Stepwise redesign of a nanobody against UbiT

The target is the ubiquinone anaerobic biosynthesis accessory factor UbiT, from an unclassified Pseudoalteromonas.

Target, numbered sequentially from its first residue: MKNYLESSIKNGLAILPIMGSKLLAAMPNVVQKAPLQQVLNYVFREELGTGELEFLAGRILKLEVTDLHHCWYIGLIQGSLKIIEGPHFDVEFKGQLNDFIRLSAGRADPDQLFFNRRLAIAGDTELGLEIKSCLENLDPQNLPKPLHWLSQSHCNLLEKYGFDL

Starting nanobody, numbered the same way rather than by an antibody scheme: QVQLQESGGGLVQAGSSLRLACAATGSILRVDTMGWYRQAPGKQRGMVAIIKENGRTKYADSVKGRFTISRDNAKNTVYLQMNSLKPEDTATYYCHALVIVRRGGIFVLDPYWGQGTQVTVSS

Predicted complex (target, then binder):
Amino acid sequence: MKNYLESSIKNGLAILPIMGSKLLAAMPNVVQKAPLQQVLNYVFREELGTGELEFLAGRILKLEVTDLHHCWYIGLIQGSLKIIEGPHFDVEFKGQLNDFIRLSAGRADPDQLFFNRRLAIAGDTELGLEIKSCLENLDPQNLPKPLHWLSQSHCNLLEKYGFDL
Amino acid sequence: QVQLQESGGGLVQAGSSLRLACAATGSILRVDTMGWYRQAPGKQRGMVAIIKENGRTKYADSVKGRFTISRDNAKNTVYLQMNSLKPEDTATYYCHALVIVRRGGIFVLDPYWGQGTQVTVSS
């Protein structure tokens, strides 16, 4: 029955961040950090090659995903993005899982998310604006193709079942 | 702290022009994005136009070619020139801005709204 399937999909989407939070809490740091680090370097490969991310050299971005109850500390070391240890950071970038997915998929306007207090930047304001500019220029085609397809499919489900802005 | 003050609304006939202005004042480090939103009775608030600090603009499809947004960064002021007004443009127009402010010893990028200015276009 379509109604039972639709209800199951809505329920699965609603609990995804909770399940993700529990999974991250159970994982060793090495297992969770390496894939994220590889994806970040792939996504930003053009910007790394042109030096557009050099504003991050010697600085630390804290990325907090609030509904996962988890954060990562990101630096630029020897020309590549690295997940490093906290708690020190220069700028904090904060939001919810599905909004980060929408941004990576090209399905959300960063300005609208800031306007609605869905995204936040605090700390070093000049560094924060550089990060905002990178988000605004993010090309969803820079995702690895399986992740691009998954992010588009996930956003399609979010929009269909009323989890959209 | 930070206040957005709109001006320039009013009652006009269809085909007329209006110019809205909005100044951001207070304890402001920097104004990033400024813009205009509007809300007609019974409808949701929707984007009309935004302008970034570097001058890049974005418009709603319903106003392209008729409305022009501009800003004076020295005055932290955004303007909306509204030409060829239609009755469908009748709404409360809200100024909106992303502003860097100092809060509790740190700097944050926060959204602010004006109180709104009424634009009424009679047929």

Every structure and every effect on binding described here is computed, not measured: a structure prediction model scored each interface, and the calls rest on those scores.

The first step took the starting design as the template and made one swap, R102T, in the CDR3 loop. Arg102 of the binder had no steady contact with the target. For the binder in complex with the target, R102T was predicted to be an affinity-reducing change, by a plain margin, so the template stayed as it was. Thr102 made no steady contact either. The contacts therefore do not explain the loss.

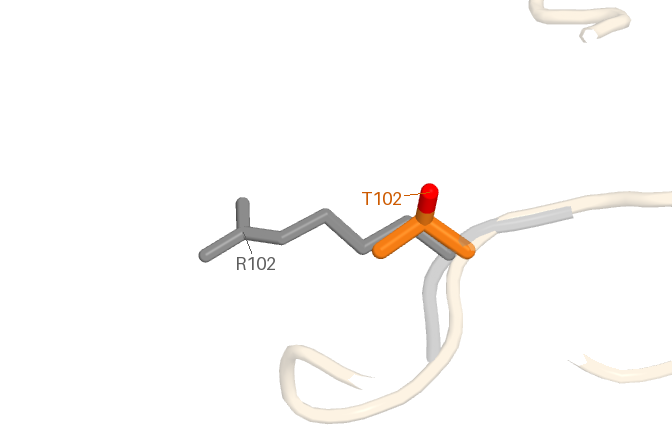
R102T on the binder, with the old side chain in gray and the new one in orange; target residues would be blue, but none lies close enough to be drawn. Dashes in these pictures mark polar contacts in a single prediction; the text goes by what most predictions agree on, which may be fewer bonds.

The second step, on the same template, was L98W, also in CDR3. Leu98 packed against the target's Phe114. The binding call for L98W was a prediction of much weaker binding than the template's, and Leu98 was kept. The model gave no trustworthy placement for Trp98, so its new contacts cannot be described. A likely reason is size: Trp is much bulkier than Leu and may not fit the space beside Phe114.

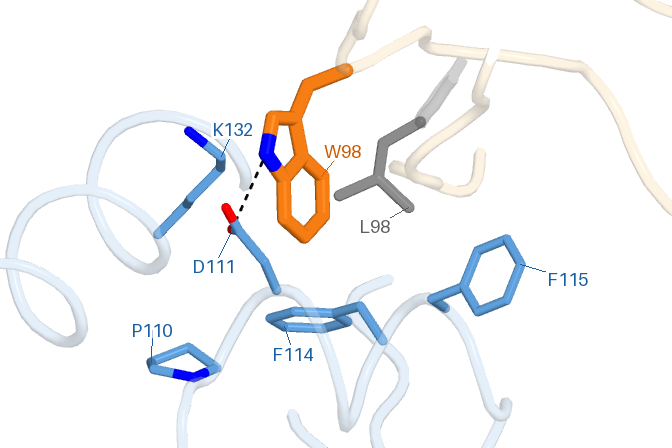
L98W on the binder, with target residues Pro110, Asp111, Phe114, Phe115 and Lys132.

The third step joined two CDR3 swaps, I100E/D110Q. Ile100 packed on the target's Thr125 and Leu129, while Asp110 formed a salt bridge with the target's Arg117. Here is what the pair was predicted to do to this binder: it lowered affinity by a large margin, and neither swap was carried forward. The new side chains could not be placed with confidence. Glu100 would put a charge against greasy Leu129, and Gln110 cannot supply the negative charge that paired with Arg117. Either could have contributed, and the step does not separate them.

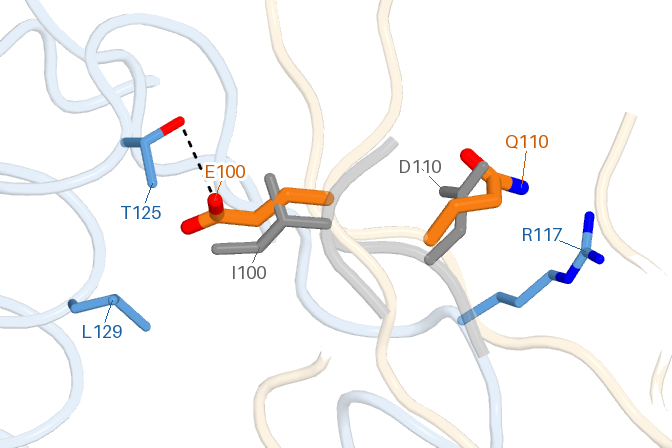
I100E/D110Q on the binder, with target residues Arg117, Thr125 and Leu129.

The fourth step was F107R/L109K, again in CDR3. Phe107 shared a backbone-to-backbone hydrogen bond with the target's Gly123. Leu109 had a similar backbone bond with Ile121, and its side chain packed on Phe114 and Lys132. Outcome of F107R/L109K: the swaps were predicted to destabilize the complex strongly, and the template was unchanged. No reliable pose came back for either new residue. One plausible cost is Lys109, which would bring a positive charge towards the target's own Lys132, though the two swaps were only tested together.

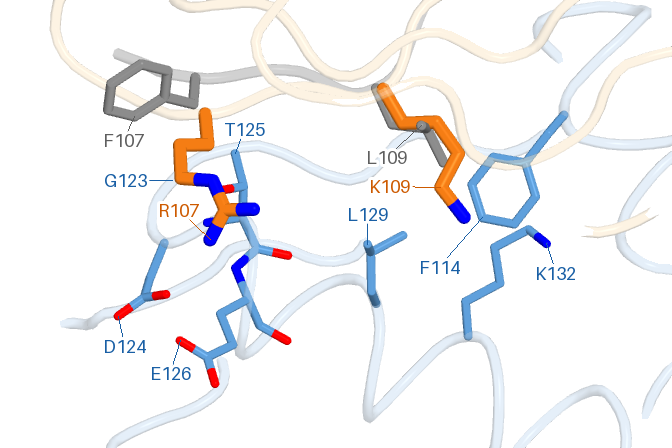
F107R/L109K laid onto the earlier design's pose, with target residues Phe114, Gly123, Asp124, Thr125, Glu126, Leu129 and Lys132.

The fifth step paired T33I in CDR1 with K58P in CDR2. Thr33 made a hydrogen bond to the target's Asp111 and packed on it, and Lys58 held a salt bridge with Asp109. For the binder in complex with the target, T33I/K58P was predicted to be an affinity-reducing change of plain size, so both original residues stayed. Ile33 still packed on Asp111 and added Phe115, but Pro58 had no steady contact, and the binder's Asp32 stopped packing on Leu129 and Lys132. The pair gave up a hydrogen bond and a salt bridge to acidic target residues, which probably outweighed the extra greasy contact.

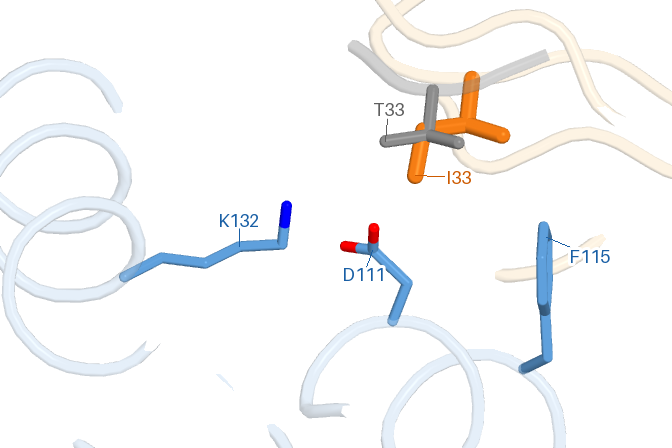
T33I on the binder, with target residues Asp111, Phe115 and Lys132.

The sixth step was K58W/L109R. It returned to Lys58, with its salt bridge to Asp109, and to Leu109, packed on Phe114 and Lys132. The binding call was a prediction of much weaker binding than the template's, and neither swap was kept. Neither new side chain had a dependable pose. Trp58 has no charge to offer Asp109, and Arg109, like the lysine tried there before, would set a positive charge near Lys132. How the loss divides between them is unknown.

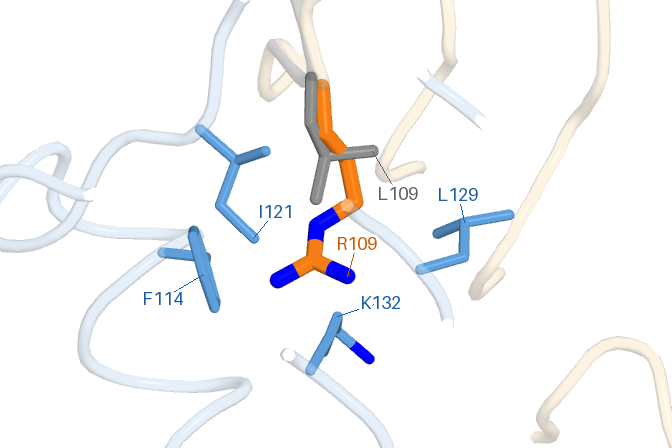
L109R laid onto the earlier design's pose, with target residues Phe114, Ile121, Leu129 and Lys132.

The seventh step was a single CDR1 swap, R30N. Arg30 packed its long side chain on the target's Leu129. Here is what R30N was predicted to do to this binder: it lowered affinity, by a plain margin, and Arg30 remained in the template. Asn30 was not placed with confidence. It is shorter than Arg, so it may simply fail to cover Leu129.

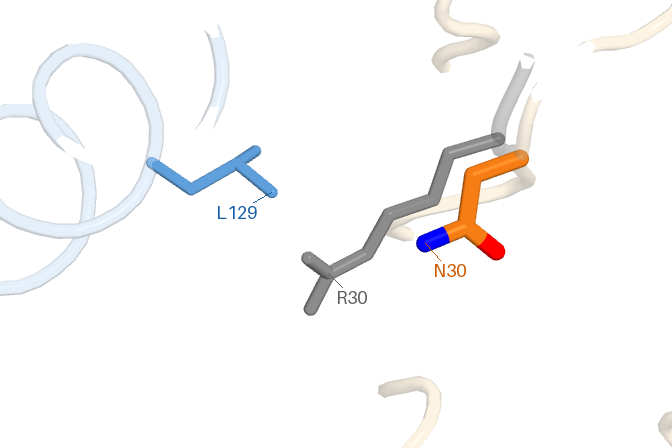
R30N on the binder, with target residue Leu129.

The eighth step joined D32Q in CDR1 to H96Y in CDR3. Asp32 had a salt bridge with the target's Lys132 and packed on it and on Leu129, although it also sat near the like-charged Asp111 and Glu136. His96 packed on Phe115. Outcome of D32Q/H96Y: the pair was predicted to destabilize the complex to a plain degree, and the template did not move. Neither new residue had a pose worth interpreting. Gln32 has no charge with which to hold Lys132, a likely part of the loss, but the share due to Tyr96 cannot be told.

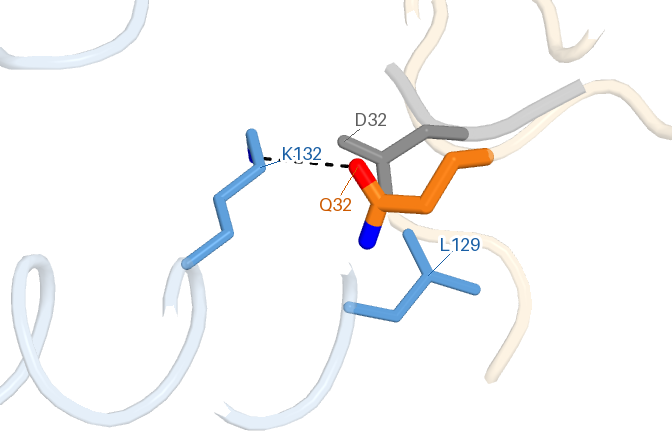
D32Q on the binder, with target residues Leu129 and Lys132.

The ninth step was E53R in CDR2. Glu53 had no steady contact with the target. For the binder in complex with the target, E53R was predicted to be an affinity-enhancing change of plain size, so Arg53 was carried forward into a new template. Arg53 itself only grazed Leu129. Nearby, the binder's Lys52 gained a salt bridge with Asp109, while Asp32 lost its packing on Leu129. The likeliest reason is charge: a positive residue replaced a negative one on a loop that faces acidic target residues.

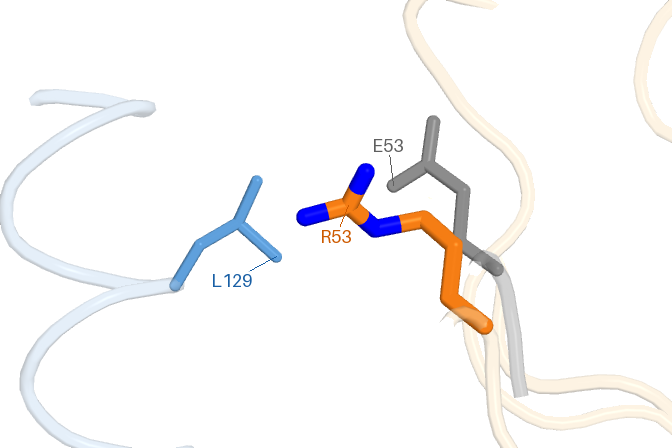
E53R on the binder, with target residue Leu129.

The tenth step, on the template carrying Arg53, was K52R/F107N. Lys52 now bridged to Asp109 and Asp111. Phe107 packed broadly over Ala122, Gly123, Asp124, Thr125 and Gly128 and kept its backbone bond to Gly123. The binding call was a predicted improvement on the template, again of plain size, and both swaps were carried forward. Arg52 held Asp109 and Asp111 and added a salt bridge to Glu136. Asn107 kept the backbone bond but packed only on Thr125. The extra acidic partner for Arg52 is a reasonable explanation, though the pair was never split, so Asn107 may have helped, hurt or done little.

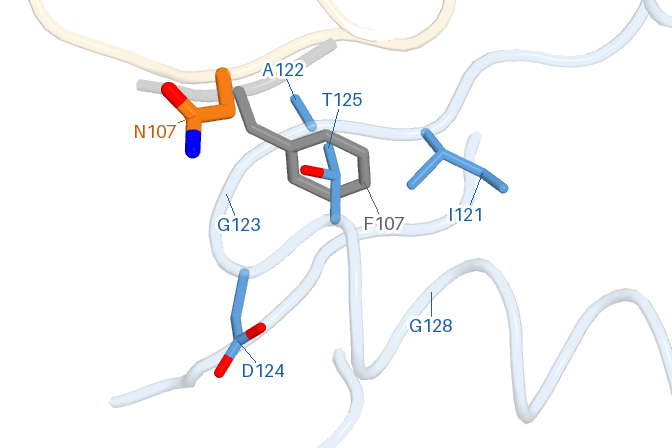
F107N on the binder, with target residues Ile121, Ala122, Gly123, Asp124, Thr125 and Gly128.

The eleventh step, on this newer template, was L98T/V108M in CDR3. Leu98 now packed on both Phe114 and Phe115, and Val108 packed on Ala122. Here is what the pair was predicted to do to this binder: it lowered affinity by a large margin, and was dropped. Thr98 only brushed Asp111 and Phe114, Met108 made light contact with Ile121, Ala122 and Thr125, and the binder's Tyr37 lost its hydrogen bond to Gln112. Thr is smaller and more polar than Leu, which probably left the two phenylalanines poorly covered; the part played by Met108 is open.

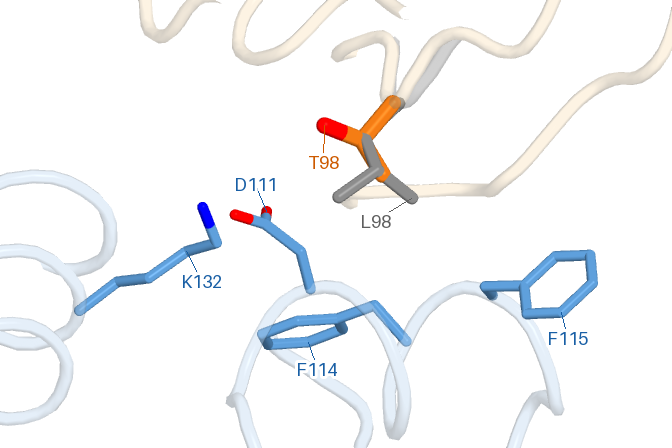
L98T on the binder, with target residues Asp111, Phe114, Phe115 and Lys132.

The twelfth step was D32Y/R52Y. Asp32 held its salt bridge with Lys132, and Arg52 held Asp109, Asp111 and Glu136. Outcome of D32Y/R52Y: the complex was predicted to be strongly destabilized, and the template kept both charged residues. Tyr32 packed on Leu129 and Lys132 and hydrogen-bonded to the latter, and Tyr52 hydrogen-bonded to Asp111, but Thr33 lost its contacts with Asp111 and Lys132. The tyrosines did touch the target; what they could not replace was the paired charge, the probable reason for the loss.

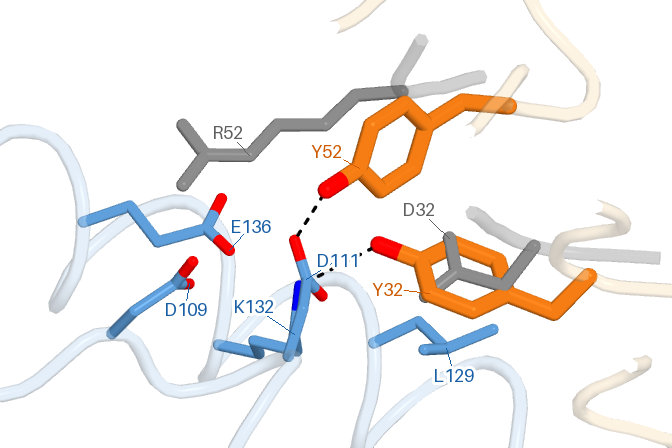
D32Y/R52Y on the binder, with target residues Asp109, Asp111, Leu129, Lys132 and Glu136.

The thirteenth step was R30K/I106V. In this template Arg30 packed on Glu126 and formed a salt bridge with it, and Ile106 in CDR3 only skimmed Ala122. For the binder in complex with the target, R30K/I106V was predicted to be an affinity-neutral change, and the template was left alone. Lys30 kept both contacts with Glu126, and Val106 packed on Ala122. Lys carries the same charge as Arg, which fits the flat result.

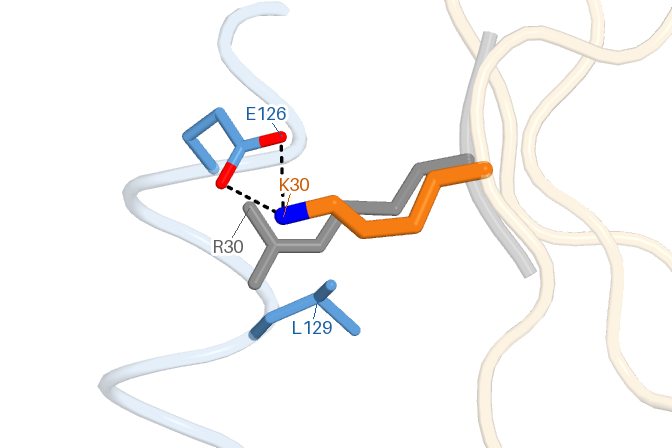
R30K on the binder, with target residues Glu126 and Leu129.

The fourteenth step tested I106V alone, from the same light touch on Ala122. The binding call was a prediction of about the same strength as the template's, so Ile106 stayed. Val106 again packed on Ala122. The two side chains are similar in size and greasiness, so little change is unsurprising.

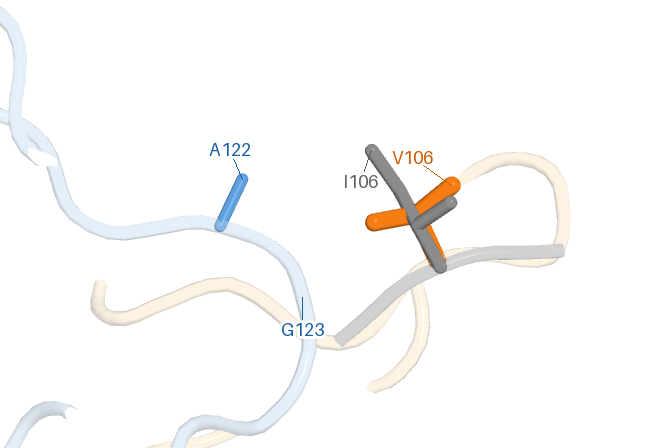
I106V on the binder, with target residues Ala122 and Gly123.

The fifteenth step was R52K/L98P. Arg52 bridged to Asp109, Asp111 and Glu136, and Leu98 packed on Phe114 and Phe115. Here is what the pair was predicted to do to this binder: it lowered affinity by a large margin, and neither swap was kept. Neither new residue was modelled reliably. Pro98 offers less greasy surface than Leu, a likely cost, while the effect of Lys52 cannot be separated from it.

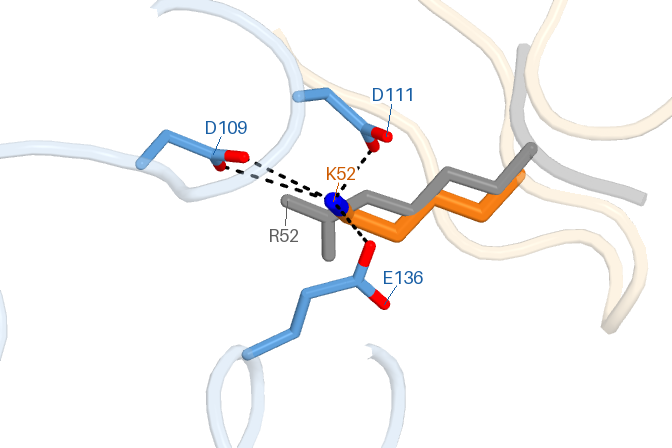
R52K on the binder, with target residues Asp109, Asp111 and Glu136.

The best design overall was therefore the template from the tenth step, which differs from the start by E53R, K52R and F107N. It was predicted to bind far better than the starting design, with a confidently modelled interface.

Final nanobody: QVQLQESGGGLVQAGSSLRLACAATGSILRVDTMGWYRQAPGKQRGMVAIIRRNGRTKYADSVKGRFTISRDNAKNTVYLQMNSLKPEDTATYYCHALVIVRRGGINVLDPYWGQGTQVTVSS

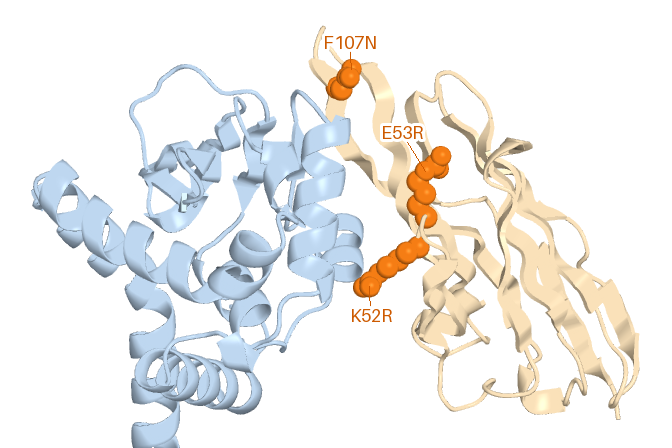
The whole final complex, with the target in pale blue, the binder in pale orange and the side chains that differ from the start as orange spheres.

Taken together, the predictions favor a binder that meets this target with matched charges around a greasy center. On the acidic side, Asp109, Asp111 and Glu136 call for positive residues at binder positions 52 and 58, and position 53 did better with Arg than with Glu. Position 30 wants a long, positive side chain: Arg served, Lys looked equivalent, and Asn was worse. The target's basic residues want the reverse, with Asp32 facing Lys132 and Asp110 facing Arg117, though the evidence at both comes from paired swaps.

In the center, position 98 favors Leu against Phe114 and Phe115. Trp alone was much worse, and Thr and Pro each failed in company. Leu109 also looks worth keeping, since both pairs that put a positive charge there fared badly. Ile100 suits Leu129, while position 106 accepts Ile or Val. At position 107 the backbone bond to Gly123 survived the change to Asn, so a large side chain seems unnecessary there.

What to avoid, on these predictions, is removing a charge that has a partner, placing a positive charge near Lys132, or resizing Leu98. Arg102 is a caution of another kind: it touched nothing steadily, yet replacing it was predicted to cost affinity, for reasons the contacts do not show.